# Designing a minibinder for a Metallosphaera HTH DNA binding domain

The target is a helix-turn-helix (HTH) DNA binding domain from Metallosphaera, and its sequence may be only part of a larger protein.

Target sequence: MILRVTLISPTAPPLDLNLGKGTLTILDIKQEGELQRLLVEVKGVDDLGKIQGNFSKVSKLKYLGTVKVRGVVEEILSKYIIVNGVINGNSTVWTVILSGYQELKKLLRELHEHGINVKVIKVTKYKTEDILTARQEQILRIALEAGYYEFPRKITIRALAEKLELSVSSLSEIIRRAEKNVIVNYFDEKGL

The site combines one face of a helix with a neighboring strand, offering hydrophobic side chains, backbone hydrogen-bonding groups and several positive charges. A 63-residue minibinder meets it mainly through its own helices 3 and 4 and the loop between them.

Starting binder: QISKFMNMSKEELKEALKNSEDPEELLDEYIDAFEEADEDDEEDEEEEEKLVEFLNEYLAFLQ

Predicted structure:
């Protein structure tokens, strides 16, 4: 059983920026010593302004890059696979993949023990075993959003691997298996 | 056991938490009852919404 949990937490500085009409979405979290390295997408702006990090423009009004933060929520969530974290002013809306209700209880207790006030918005079953694992789906979605499947390609496999902190061989294998699973499912759905 | 919690109003959940000698054990009871009902393979959006309500009341109680 896999759970998809949506919860709201405070936003860690410096991500509590006012982007005007732009949006900042966290796609992945890696713990690096005492800091968290976030893979982020910035949409709806032509200029990154005050956002500090290593960014690449992936399309008009769309950037993909990394930002480092010192965030208690990000530290705790770095142990899980996230779908995303959407920044809404001083609040971040997280969607997190958990293995079950006992892990949900553990997560909520850990957040509370670190002084973090969260609100649970939604808890639903999530079926990853039918088609994709949670990690395969995360990676495939990031690749899609980054323009990996565009012609001409907007990002190379090497650049994508660097942003995800994966080896090229690991990323290539994850993508290959995810693609196969989607293709097999497409023909199964068609009765072919 | 899940019907016990499903029939509780928000105010009844608050009162149960307030009167509990061990609020964490009450949460454990609810989670265990919910897990057992969920294993019977019926997805129930109403049950999931009730779980969310209880979790938020529990979190508010801890503050």

All structures and binding effects here are predicted by computation, and none comes from experiment. Mutations are always in the binder, and residues numbered above 100 belong to the target. Each variant is made from, and compared with, the best design so far.

## Contacts with the target's strand and helix

Problem: Binder V52, in helix 4, rests against target strand residues V120, I121, K122 and V123. What does V52L do?

Solution: The mutation is predicted to be harmful and is dropped. Leucine touches the same residues, while binder L55 loses V120 and binder L59 gains V118. The longer side chain may shift how the helix sits on the strand.

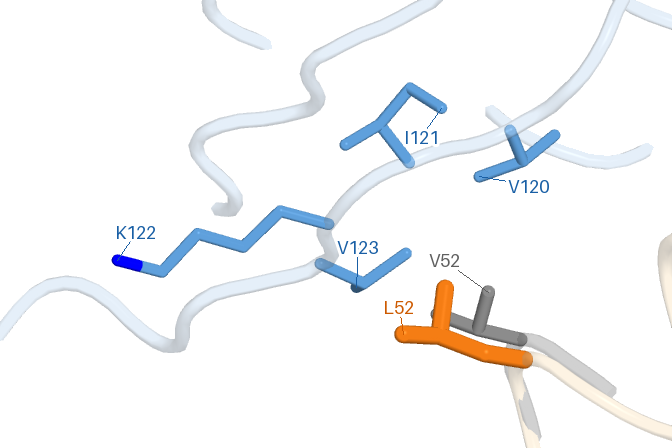
V52L, with the old side chain in gray, the new one in orange and target V120, I121, K122 and V123 in blue. Throughout, dashed lines are the polar contacts of just the one model drawn; some don't hold up in repeat predictions, and the text doesn't count them.

Problem: V52A shortens the same valine that lies along V120 to V123. How does the design fare?

Solution: Alanine is expected to reduce affinity, so valine stays. A52 only grazes V120 and I121. Together with the leucine result, this suggests that valine's size and branched shape suit the space.

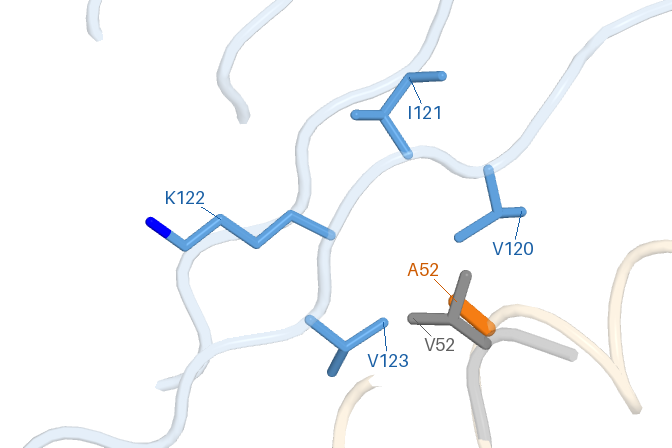
V52A beside target V120, I121, K122 and V123.

Problem: Binder L27, in helix 3, leans on target K105. What follows from L27V?

Solution: This variant is predicted to be harmless, but offers no gain and is not kept. Valine still meets K105. Binder E24 adds a salt bridge to K105 and I31 reaches Q102 and K105, while L55 loses V120. These changes may offset one another.

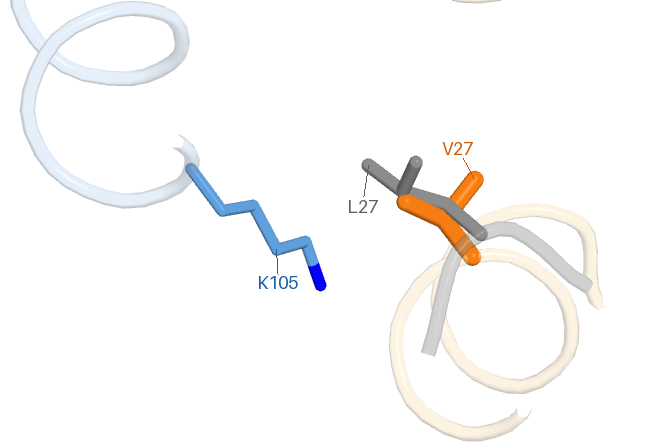
L27V next to target K105.

Problem: L27F/D28S changes both the leucine against K105 and the aspartate that forms a salt bridge with it. What is the effect?

Solution: Affinity is expected to stay about the same, and the pair is set aside. F27 keeps the K105 contact, whereas S28 only brushes K105 and R109. The salt bridge seems dispensable, although phenylalanine could be compensating for its loss.

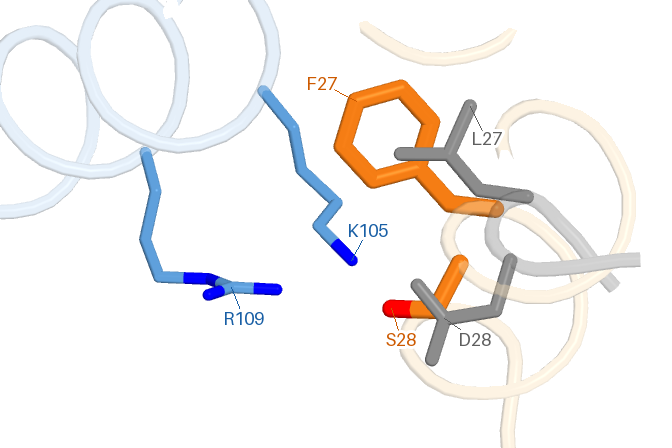
L27F/D28S with target K105 and R109.

## The binder's loops and flanking helices

Problem: Binder loop residue D38 donates or accepts a hydrogen bond with Y101 and lies against K125, forming a salt bridge. How does D38P compare?

Solution: Proline is predicted to be harmless, without earning a place in the design. P38 has no stable target contact, which suggests that the aspartate's interactions bring little net benefit.

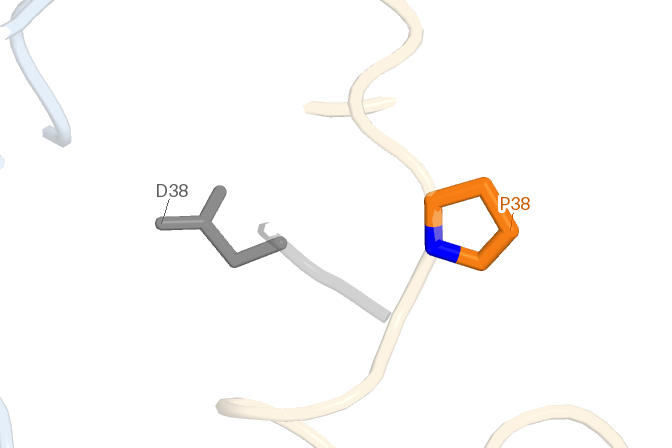
D38P, with the old binder overlaid on the new pose and no target residue near enough to draw.

Problem: Binder E24 forms a salt bridge with R109, and the terminal Q63 hydrogen-bonds to N117. What happens when E24D/Q63N shortens both?

Solution: Little change in affinity is expected, and neither mutation is retained. D24 touches R109 and makes a backbone hydrogen bond with it, N63 still bonds to N117, and binder D28 gains a salt bridge to R109. The nearby acidic residues appear able to trade roles.

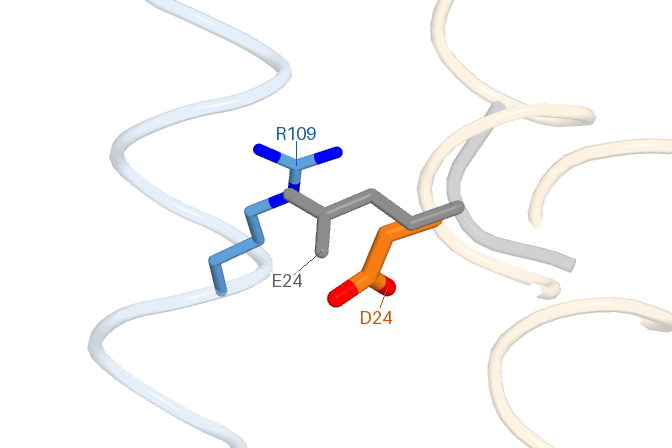
E24D beside target R109.

Problem: V52F/Q63H puts rings in place of the valine along V120 to V123 and the glutamine bonded to N117. What is the result?

Solution: The pair is predicted to be very harmful and is discarded. The binder can no longer be placed reliably, so its contacts cannot be read. Crowding at position 52 is plausible given V52L, but histidine's share is not isolated.

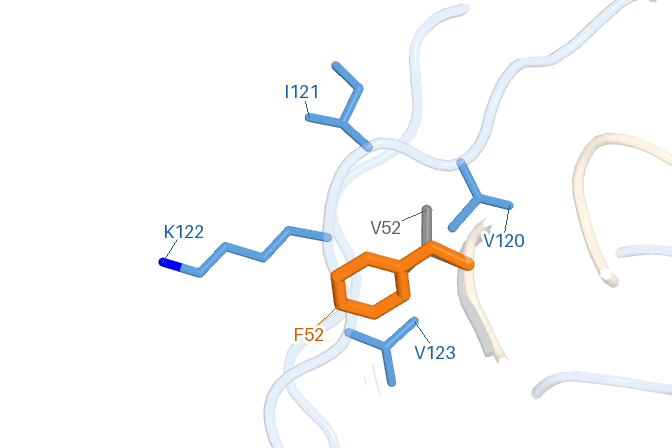
V52F with target V120, I121, K122 and V123.

Problem: Binder F34, in helix 3, sits against target Y101. What comes of adding a hydroxyl with F34Y?

Solution: The prediction is neutral, and phenylalanine remains. Tyrosine keeps the Y101 contact, while binder D28 gains a salt bridge to R109 and L59 reaches V118. The hydroxyl apparently adds little to the packing.

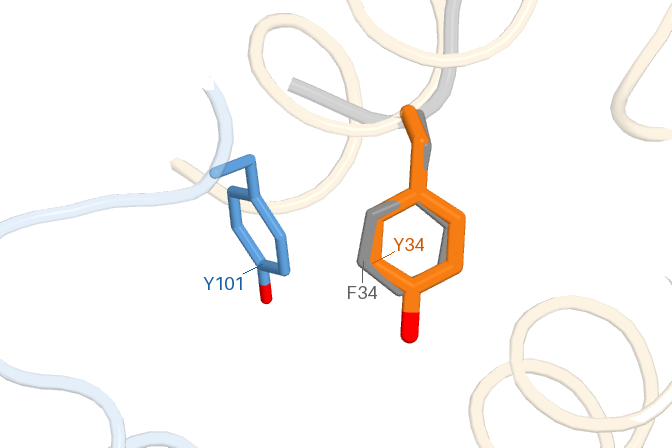
F34Y against target Y101.

Problem: D38T replaces the loop aspartate that bonds to Y101 and pairs with K125. How does this variant fare?

Solution: It is expected to enhance affinity and becomes the best design so far. T38 makes a backbone hydrogen bond with K125, as does binder D41. Threonine may favor a loop shape that suits this end of the strand. Removing the charge seems insufficient by itself, since proline brings no gain.

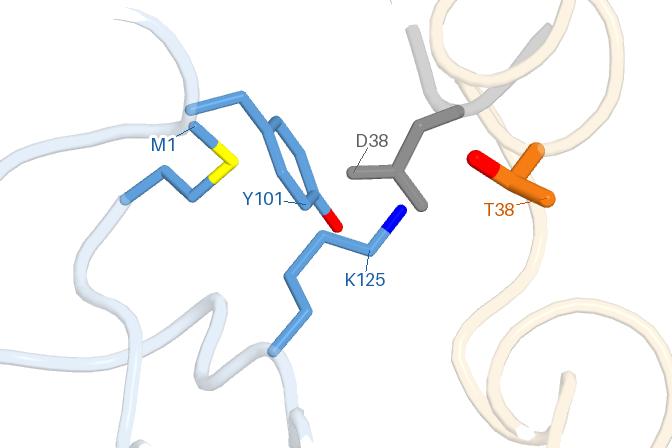
D38T near target M1, Y101 and K125.

## Helix 4 and the binder's C-terminus

Problem: Binder N56 touches V120 and hydrogen-bonds to its backbone. What does N56F do?

Solution: Phenylalanine is predicted to be harmful, so asparagine stays. The ring contacts L108 and V120 but cannot supply the hydrogen bond. Binder I31 gains Q102 and K105, and E35 gains target M1, while D28 loses packing against K105 and both D41 and E48 lose hydrogen bonds with K125. Trading a polar anchor for bulk probably shifts the whole binder.

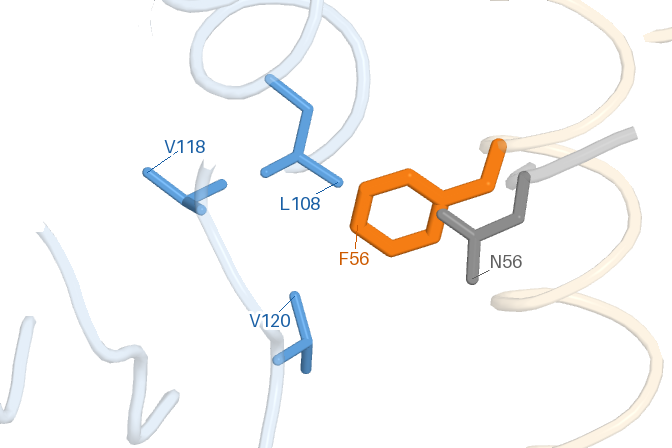
N56F with target L108, V118 and V120, the old binder overlaid on the new pose.

Problem: Binder L62, at the end of helix 4, rests on target H112. What is expected of L62M?

Solution: The mutation is predicted to be harmless and is not adopted. Methionine only skims H112, and binder I31 gains contact with K105. Close packing at this edge may matter little.

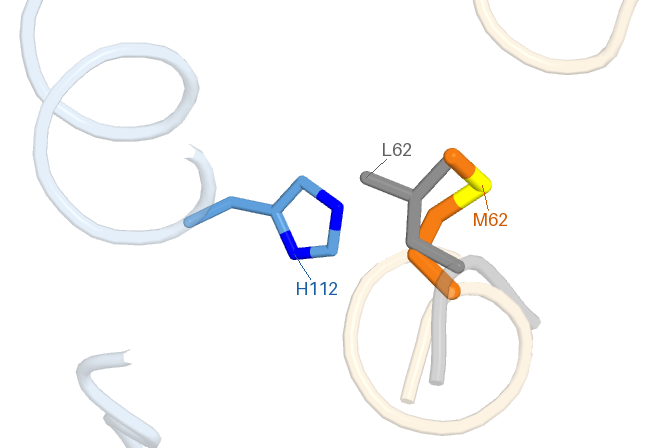
L62M beside target H112.

Problem: Q63N, on its own, shortens the glutamine that hydrogen-bonds to N117. How does it compare?

Solution: Predicted affinity is essentially unchanged, so Q63 remains. Asparagine preserves the bond, and binder I31 picks up K105. Either amide seems able to reach N117.

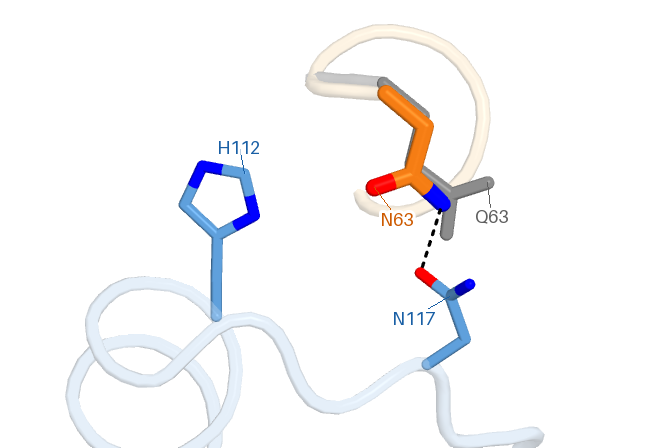
Q63N with target H112 and N117.

## The surface around target Y101 and the periphery

Problem: Binder F34 contacts Y101, while E48, in helix 4, touches T124 and hydrogen-bonds to the K125 backbone. What follows from F34L/E48H?

Solution: The pair is predicted to be helpful and joins D38T in the best design so far. L34 still meets Y101. H48 nestles against Y101, V123 and T124, hydrogen-bonding to Y101 and the V123 backbone. Elsewhere, binder E24 and I31 gain packing with K105, and L55 with L104. Binder D28 loses packing with K105, L51 loses V123, and T38 gives up its backbone bond with K125. Histidine may help by linking the target's helix and strand, but neither mutation is tested alone.

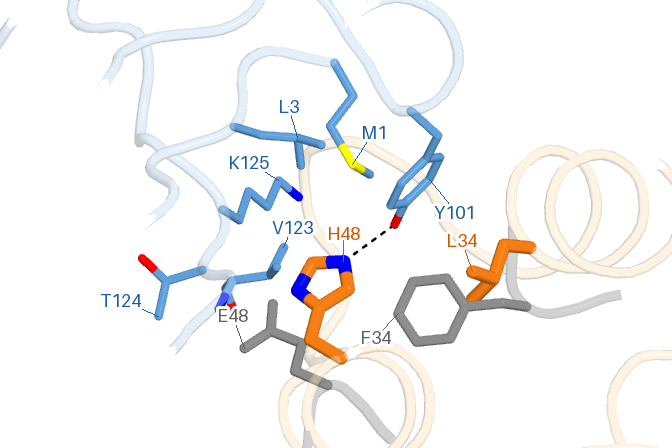
F34L/E48H among target M1, L3, Y101, V123, T124 and K125.

Problem: H48E/V52A changes the histidine touching Y101, V123 and T124 and the valine lying along V120 to V123. What is the effect?

Solution: This variant is expected to reduce affinity and is rejected. E48 touches V123 and T124 without histidine's hydrogen bonds, and A52 reaches only V120. Binder L51 regains V123 and Y58 bonds to R109, while E35 loses Y101. Since V52A alone is already predicted to be harmful, the cost of removing histidine remains uncertain.

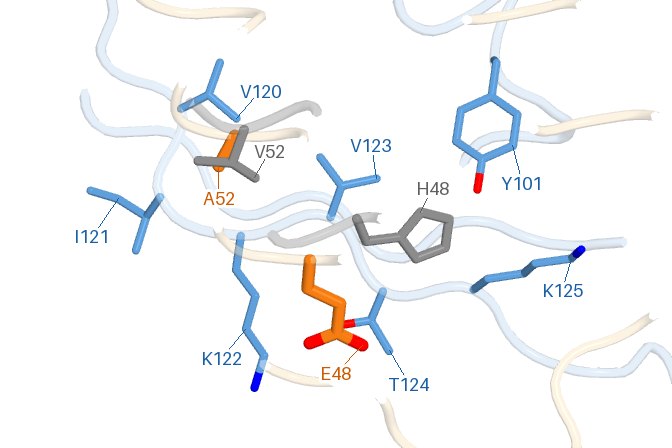
H48E/V52A with target Y101 and the strand from V120 to K125.

Problem: Binder I2, in helix 1, has no lasting target contact, and T38 now hydrogen-bonds to Y101. How does I2N/T38D fare?

Solution: The combination is predicted to be harmless, but is not carried forward. Neither new residue holds a steady contact. Binder I31 gains Q102, while E24 loses packing with K105 and L55 with V120. Threonine's advantage may depend on its surroundings, perhaps fading once H48 is present, though I2N complicates the comparison.

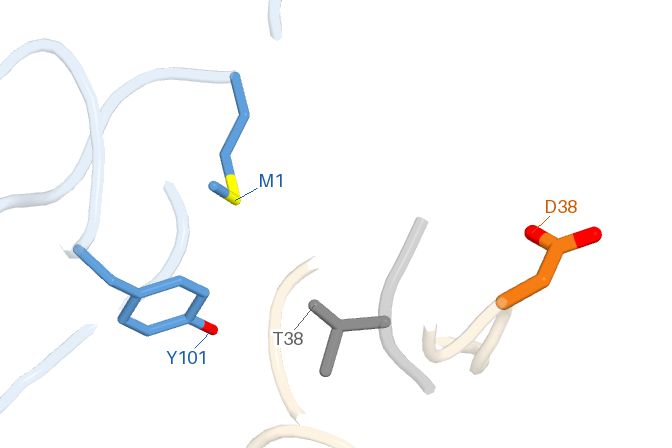
T38D near target M1 and Y101.

Problem: Binder Q63 still hydrogen-bonds to N117. What does Q63N do now that L34 and H48 are present?

Solution: Affinity is expected to hold level, and glutamine is kept. N63 makes the same bond with no changes elsewhere, again suggesting that amide length matters little here.

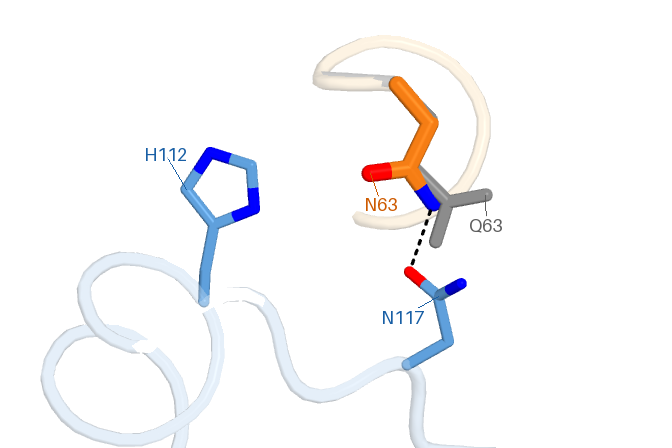
Q63N beside target H112 and N117.

Problem: Binder L51, in helix 4, lies against Y101. What happens with L51F?

Solution: The larger side chain is predicted to be harmless, and leucine stays. F51 maintains the Y101 contact, while binder L55 loses L104. Any benefit from the ring may be cancelled by that loss.

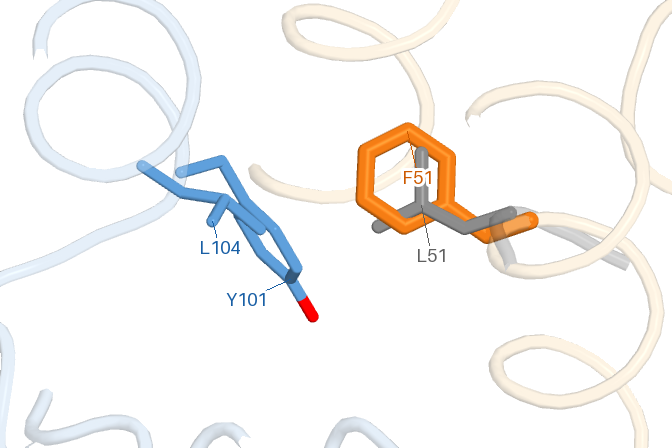
L51F with target Y101 and L104.

## What the target wants from a binder

The best design overall carries F34L/D38T/E48H. It is expected to bind more tightly than the starting design, and its interface is modelled with confidence.

Final binder: QISKFMNMSKEELKEALKNSEDPEELLDEYIDALEEATEDDEEDEEEHEKLVEFLNEYLAFLQ

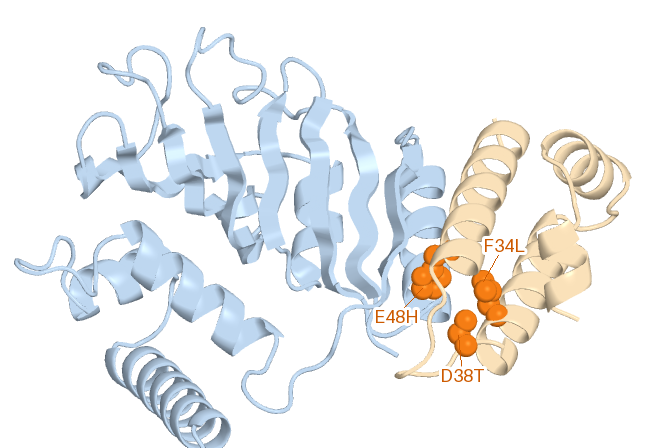
The whole final complex, with the target in pale blue, the binder in pale orange and the side chains changed by F34L/D38T/E48H as orange spheres.

The predictions favor a close fit between binder helix 4 and the target strand. Valine is preferred at position 52 over both alanine and leucine. At 56, they favor asparagine, whose amide can bond to the V120 backbone. Beside these, binder L55 and L59 cover hydrophobic surface around L108, although neither is varied.

Around target Y101, the favored arrangement combines histidine at 48 with leucine at 34, supported by hydrophobic side chains at 31 and 51. Threonine at 38 is predicted to help in the starting context, but may matter less alongside that pair. Binder positions 24, 27 and 28, facing K105 and R109, tolerate the substitutions tried, as do 62 and 63 at the edge.

The predictions argue against shrinking or enlarging V52 and against replacing N56 with a bulky nonpolar ring. They show no clear reward for larger aromatic side chains at 27, 34 or 51. Overall, they favor snug packing and hydrogen bonds to the strand backbone over any individual salt bridge that is tested.